Biochemist: The binder covers the edge of a sheet and the neighbouring helices of its target, a type III secretion system chaperone from Verrucomicrobium.

Target: MEFQLLLDYLGKQLGLDTLSLNGNGVASLKFGDDLVVHLEPDPKLPAAHLYAPLCKLNAATRNTLLEPLLIANAFGRGTAGAFFSIDEPQQEVLLGRIFDLNQTEPEALYRHLKDLVSVLVIWRRRLPDLLAKQDAPTEFPLTEPPAGFIRA

Starting 66-residue minibinder: RLPFYQVNGPSRLNPDDDDDDEEEEEELVFEFDDEAVKRIAEAFGDEDDFFKVLRALEEFFDEYFR

Computed backbone of the complex, before any changes:
């Protein structure tokens, strides 16, 4: 399937008039002032990438996060089937997912976007606690939904 | 009300001008408060998918990062 057709369907699901690749071959989606997620077709494979940065990679995050992030990748248990990686040129941790363009329906792309954003939000809320206590991880899991979550 | 809107972003797979488009990195260092989470949940129209992910990750965090 042409990637632009997937973008057209996704744009409609998101309520956008248009959604298309820019001059860099990327469609970048911003939600308010809160986060940006990127969709980018692979130049060599019949695949596309959905990804977003999680955090900068510096001495503190490198020492505290890399092992937890690898543990989270295992079987997708900490990532809802996405994966963490290092964007080495940018010195950032990315959360990403790869789509096979031969197998992907439009609604799957929307579902994966929702999953990726949810994982990103949950991990970002945990980062301060993980970074503050490298030997004593947080003991306050997100056991309750945020206030007003249901009131959409 | 749109859950997302398109912005111009650089390619991470084939970057040309990294130094020119690094502004998104600074927004990444970021406060994700309860209001931001609420707006994101509302954008998806229902809590079911968000709760499914939250529960799975909560179990993960409890098991590996008590």

Structural biologist: All structures and binding changes here are computed predictions, unconfirmed by measurement.

Biochemist: Binder loop residue Glu24 has no steady target contact. With E24S, would binding get stronger?

Structural biologist: No, predicted binding stays about the same. Serine finds no partner either, so the glutamate remains.

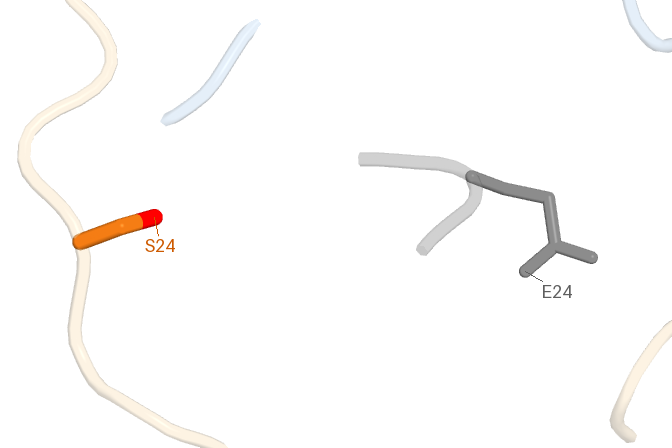
E24S, with the old binder overlaid and no target residue near enough to draw; close-ups show old side chains gray, new ones orange and target residues blue. In every panel, a dashed line is a polar contact in that particular model; the description keeps to bonds found in a majority of the models.

Biochemist: Ala36, in the binder's first helix, also lacks a steady contact. How does A36P affect affinity?

Structural biologist: There is no discernible predicted effect. Proline makes no lasting contact, and we keep alanine.

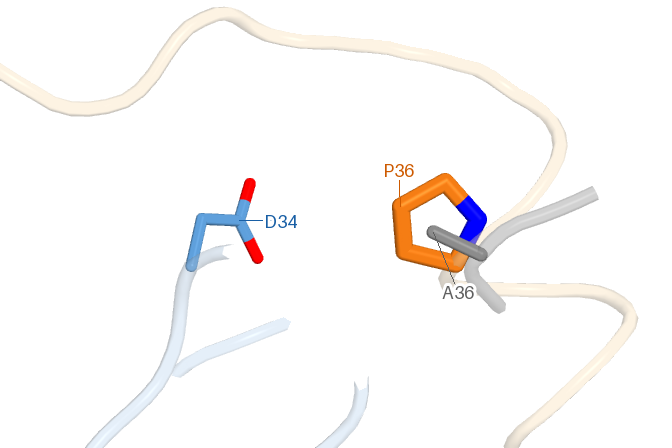
A36P near target Asp34.

Biochemist: Phe4, on the binder's strand, rests against target Leu14, Leu29, Phe31 and Leu113. Is the F4D variant likely to gain or lose affinity?

Structural biologist: It is predicted to lose affinity, and the complex cannot be placed reliably. Burying a charge among hydrophobic residues is probably costly. Phe4 stays.

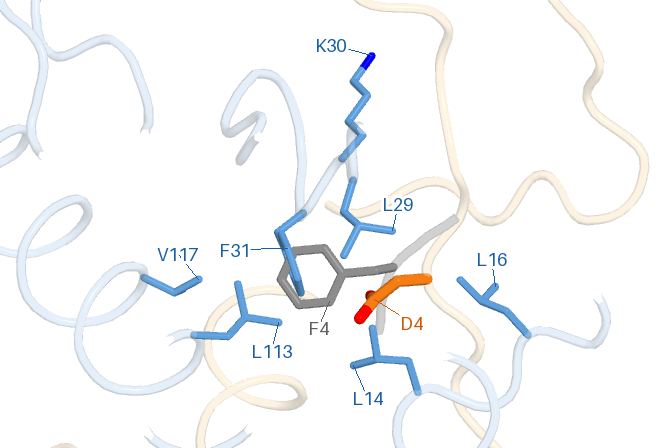
F4D with target Leu14, Leu29, Phe31 and Leu113.

Biochemist: The backbone of binder Gly9, in a loop, hydrogen-bonds to target Asn22 and Asn24. Does G9K do anything to binding?

Structural biologist: Yes, it strengthens predicted binding and gives a new running best. Lysine keeps both bonds and lies against target Ser28 and His38, plausibly covering surface that glycine cannot reach.

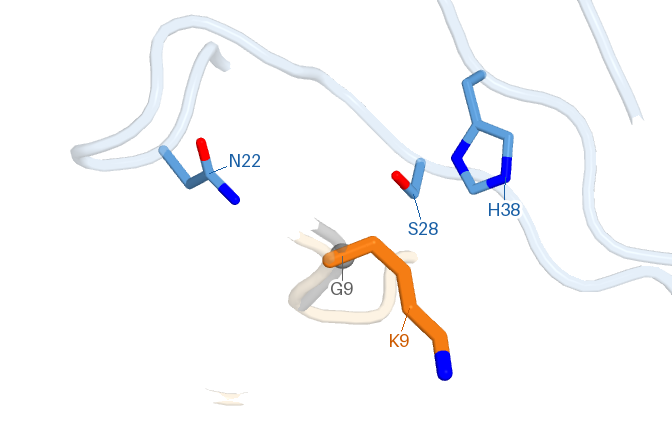
G9K with target Asn22, Ser28 and His38.

Biochemist: In the binder's second helix, Phe50 touches target Ser118, while Phe60 meets Ile71, Ala72, Arg77 and Gly78. Do F50H and F60V make a better or worse binder?

Structural biologist: A far worse one in prediction, with no dependable bound arrangement. Histidine is more polar and valine smaller, so either could spoil the packing. Both are dropped.

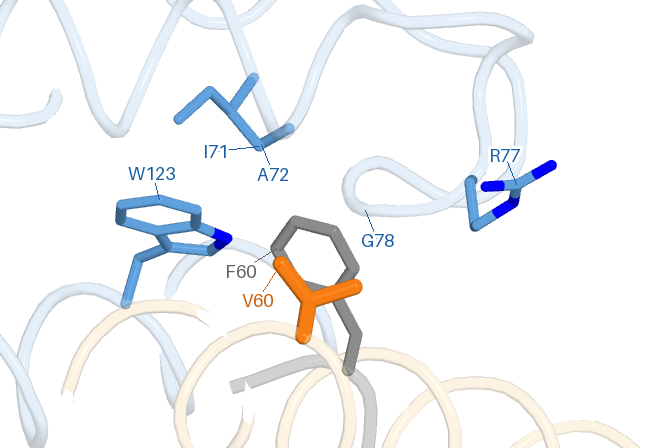
F60V with target Ile71, Ala72, Arg77 and Gly78.

Biochemist: Binder Phe4 now touches target Leu14 and Phe31; Leu57, in the second helix, touches target Gly78, Ser118, Val119 and Ile122. If the running best acquires F4I and L57M, which way does binding move?

Structural biologist: Upward, the prediction says, and both carry forward. Ile4 meets target Leu16 and Phe31, while Met57 trades Ser118 for Thr79. Both stay hydrophobic and may fit better, though neither can take the credit alone.

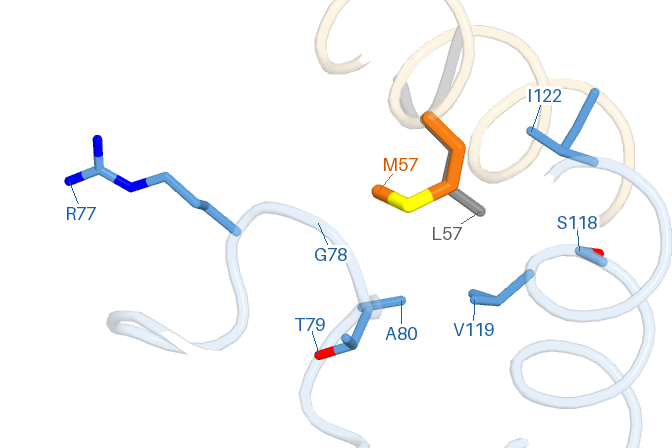
L57M with target Gly78, Thr79, Val119 and Ile122.

Biochemist: Val37, in the binder's first helix, only grazes target Val121 and Arg125. Would V37L strengthen binding?

Structural biologist: No, it is predicted to weaken it. Leucine sits against both, but binder Phe61 loses target Leu130. The extra bulk may shift the helices, so valine stays.

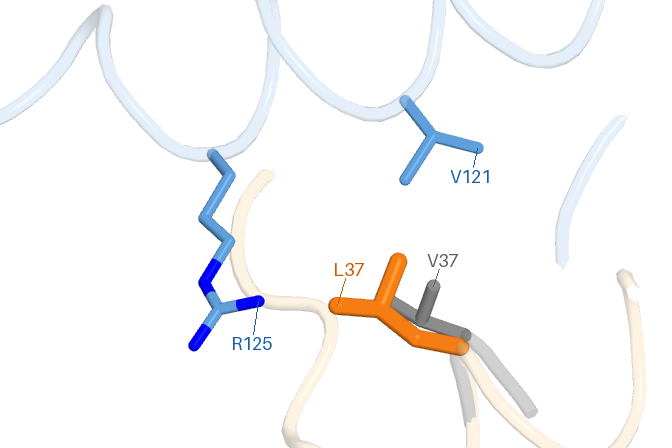
V37L with target Val121 and Arg125.

Biochemist: Binder Phe44, between the helices, nestles among target Leu14, Phe31, Tyr110, Leu113, Lys114 and Val117, its backbone bonding to Tyr110. What does F44Q do to affinity?

Structural biologist: Predicted affinity falls sharply, and the binder's placement becomes uncertain. A polar amide probably cannot substitute for a ring in this largely hydrophobic pocket. We retain Phe44.

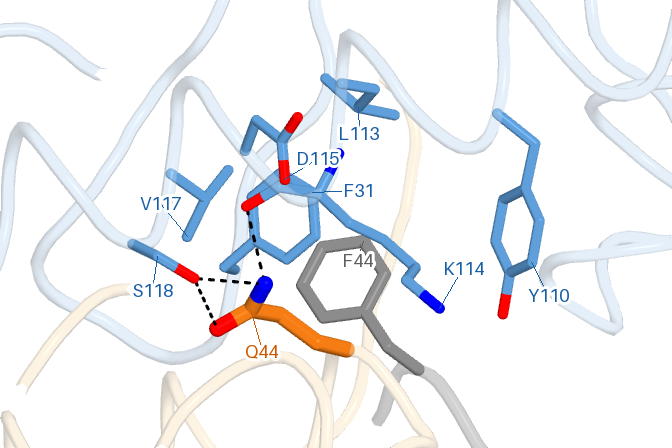
F44Q with target Phe31, Tyr110, Leu113 and Val117.

Biochemist: Binder loop residue Phe32 contacts target Asp34, Leu35, Val121, Arg124 and Arg125. Is F32Y likely to gain or lose affinity?

Structural biologist: Likely neither; predicted affinity holds. Tyrosine adds a hydrogen bond to target Arg124 but loses Asp34, perhaps an even trade. The running best is unchanged.

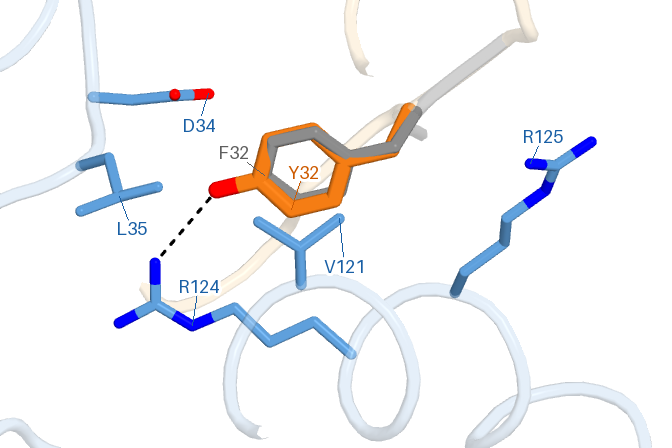
F32Y with target Asp34, Leu35, Val121, Arg124 and Arg125.

Biochemist: Binder Phe44 still fills its pocket, and Phe60 lies against target Ile71, Ala72, Arg77 and Gly78. Do F44H and F60W together affect binding?

Structural biologist: Yes, predicted binding weakens greatly, leaving no trustworthy complex. Histidine may be too polar, like glutamine before it, or tryptophan too large. Neither is kept.

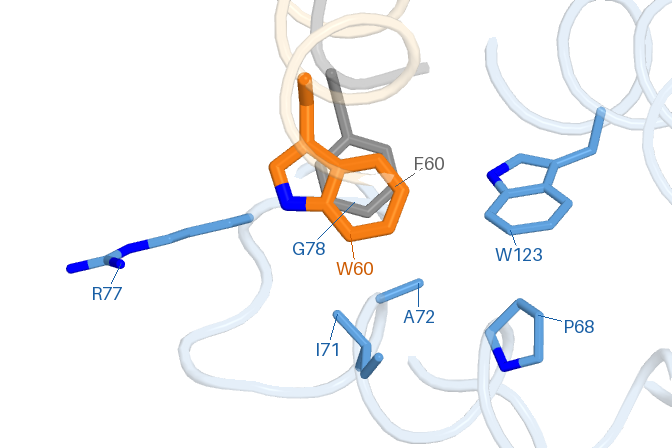
F60W with target Ile71, Ala72, Arg77 and Gly78.

Biochemist: Ile40, in the binder's first helix, brushes target Leu35, Val117 and Val121, and Phe60 sits as before. Is the binder better or worse with I40V and F60D?

Structural biologist: Worse, as modelled, so both are discarded. Val40 touches target Leu35, while Asp60 holds no steady contact. Losing the ring's packing is a plausible cause, but this variant cannot separate the replacements.

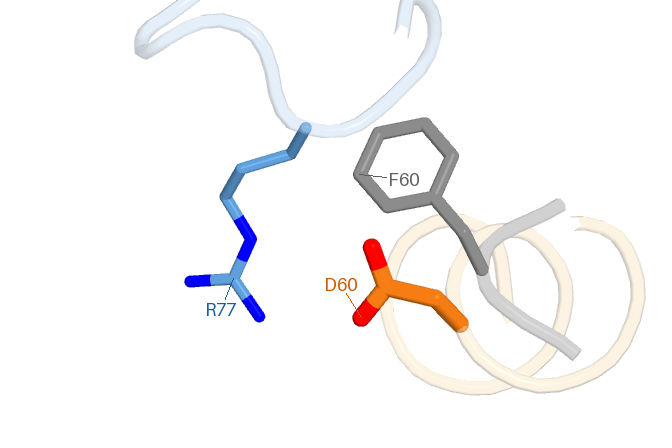
F60D near target Arg77, with the old binder overlaid.

Biochemist: Binder loop residue Glu23 has no lasting partner. With E23Y, which way would binding move?

Structural biologist: Upward in prediction, making this the running best. Tyr23 hydrogen-bonds to target Asn24, and binder Glu25 and Glu26 pick up target Lys56 and Val36, respectively. Tyrosine may help settle this acidic loop.

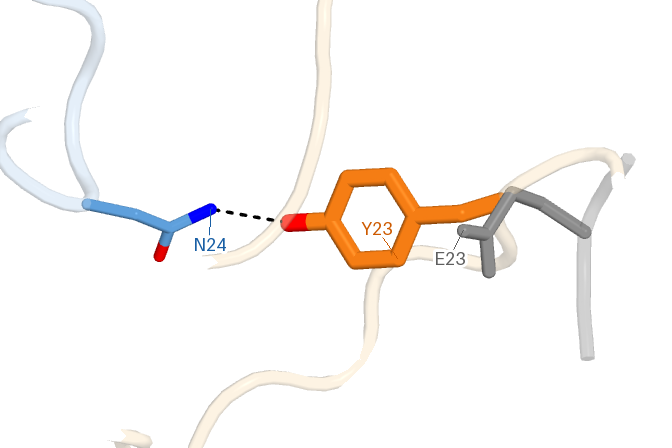
E23Y with target Asn24.

Biochemist: Binder Phe30, also in a loop, leans on target Cys55, Arg124 and Leu127. Would F30Q strengthen binding?

Structural biologist: No, predicted binding weakens. Glutamine makes no steady contact, and binder Glu26, Val29 and Phe32 each lose one. The ring probably anchors this stretch, and it stays.

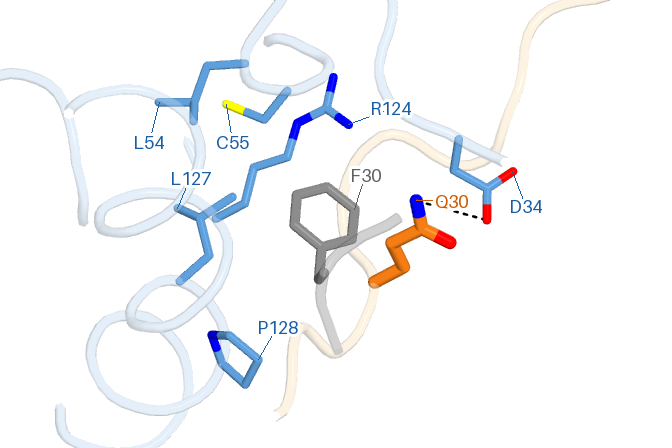
F30Q with target Cys55, Arg124 and Leu127.

Biochemist: Val53, in the binder's second helix, touches target Ser118. How does V53L affect affinity?

Structural biologist: Predicted affinity drops steeply. Leucine additionally reaches target Ala80 and Asp115, but binder Phe50 loses target Val117 and binder Phe32 loses its backbone bond to Arg125. The space may be too tight, so we keep valine.

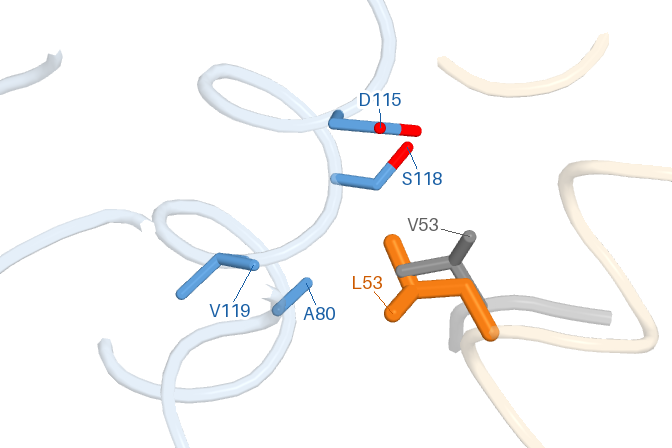
V53L with target Ala80, Asp115 and Ser118.

Biochemist: In the binder's loops, Glu22 has no steady contact and Gly45 bonds through its backbone to target Tyr110. Are E22I and G45D likely to gain or lose affinity?

Structural biologist: The pair is predicted to gain, and joins the running best. Ile22 finds no partner and Asp45 keeps the same bond, so the contacts don't explain it.

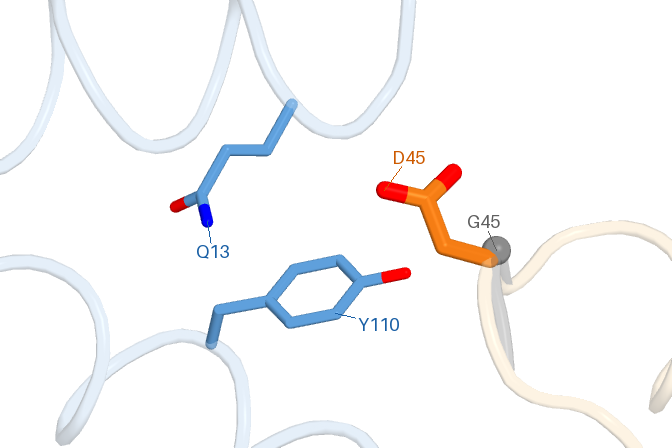
G45D with target Gln13 and Tyr110.

Biochemist: Binder Phe30 still rests on target Cys55, Arg124 and Leu127. Does F30Q do anything in this new background?

Structural biologist: Yes, it again weakens predicted binding and is set aside. Glutamine now hydrogen-bonds to the backbone of target Asp34, which apparently cannot make up for the ring's packing.

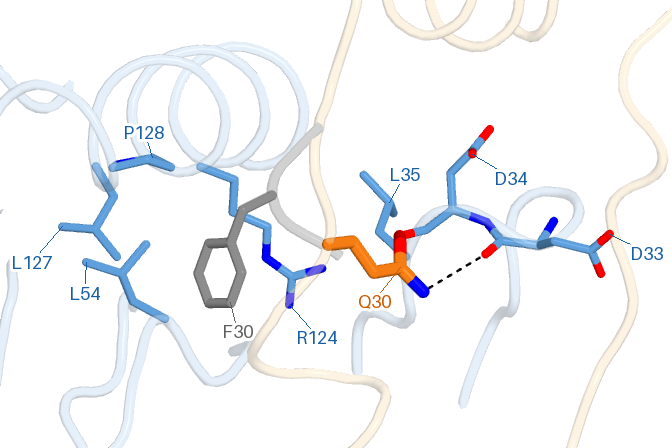
F30Q with target Asp34, Arg124 and Leu127.

Biochemist: Ala41, in the binder's first helix, has no steady contact, and terminal Arg66 bonds through its backbone to target Lys133. Do A41E and R66L make a better or worse binder?

Structural biologist: A much worse one, by prediction, and neither is kept. Glu41 meets target Ile122, while Leu66 lands on Leu14, and binder Leu28 loses target Pro53 and Cys55. That suggests a rearrangement, which either replacement could cause.

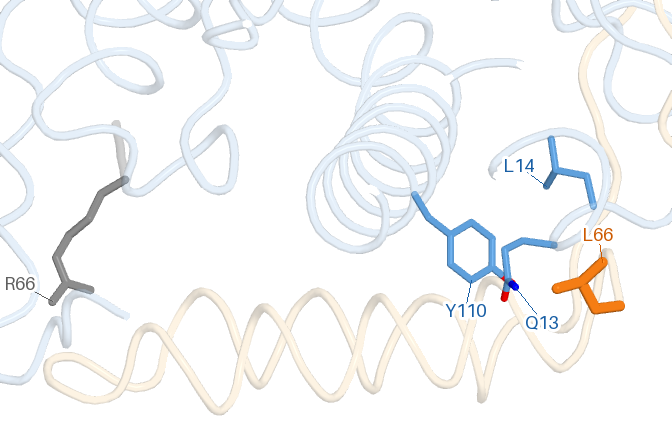
R66L with target Gln13, Leu14 and Tyr110, with the old binder overlaid.

Biochemist: Which design is best overall?

Structural biologist: The one carrying F4I, G9K, E22I, E23Y, G45D and L57M. Its predicted binding far exceeds the start's, with a confidently modelled interface.

Final binder: RLPIYQVNKPSRLNPDDDDDDIYEEEELVFEFDDEAVKRIAEAFDDEDDFFKVLRAMEEFFDEYFR

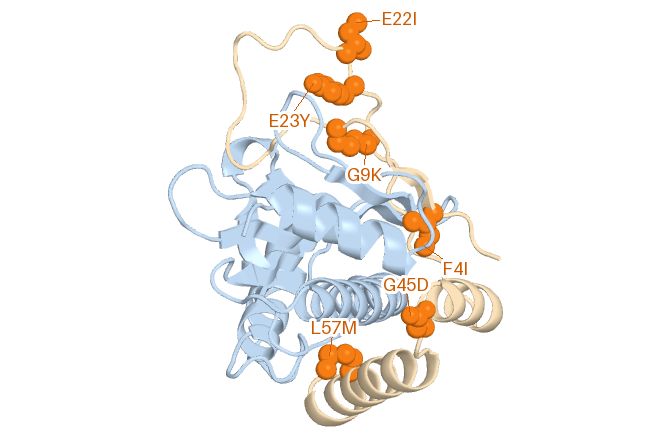
The final complex, with the target pale blue, the binder pale orange and side chains that differ from the start as orange spheres.

Biochemist: What does this target want from a binder?

Structural biologist: The predictions favor hydrophobic anchors. Binder position 4 suits a nonpolar side chain beside target Phe31. Phenylalanine is favored at 30, against target Cys55 and Leu127, and at 44, in the pocket around target Leu113 and Val117. Position 32 accepts phenylalanine or tyrosine. Met57 fits near target Val119 and Ile122, and Phe50 and Phe60 seem worth keeping, though they change only in paired replacements.

Around these anchors, the models favor backbone pairing of binder Tyr5 and Val7 with the target's strand, lysine at 9 by target His38, and tyrosine at 23 by target Asn24. They argue against polar or charged replacements at 4, 30 and 44, and against enlarging the valines at 37 and 53 to leucine, even where that adds contacts.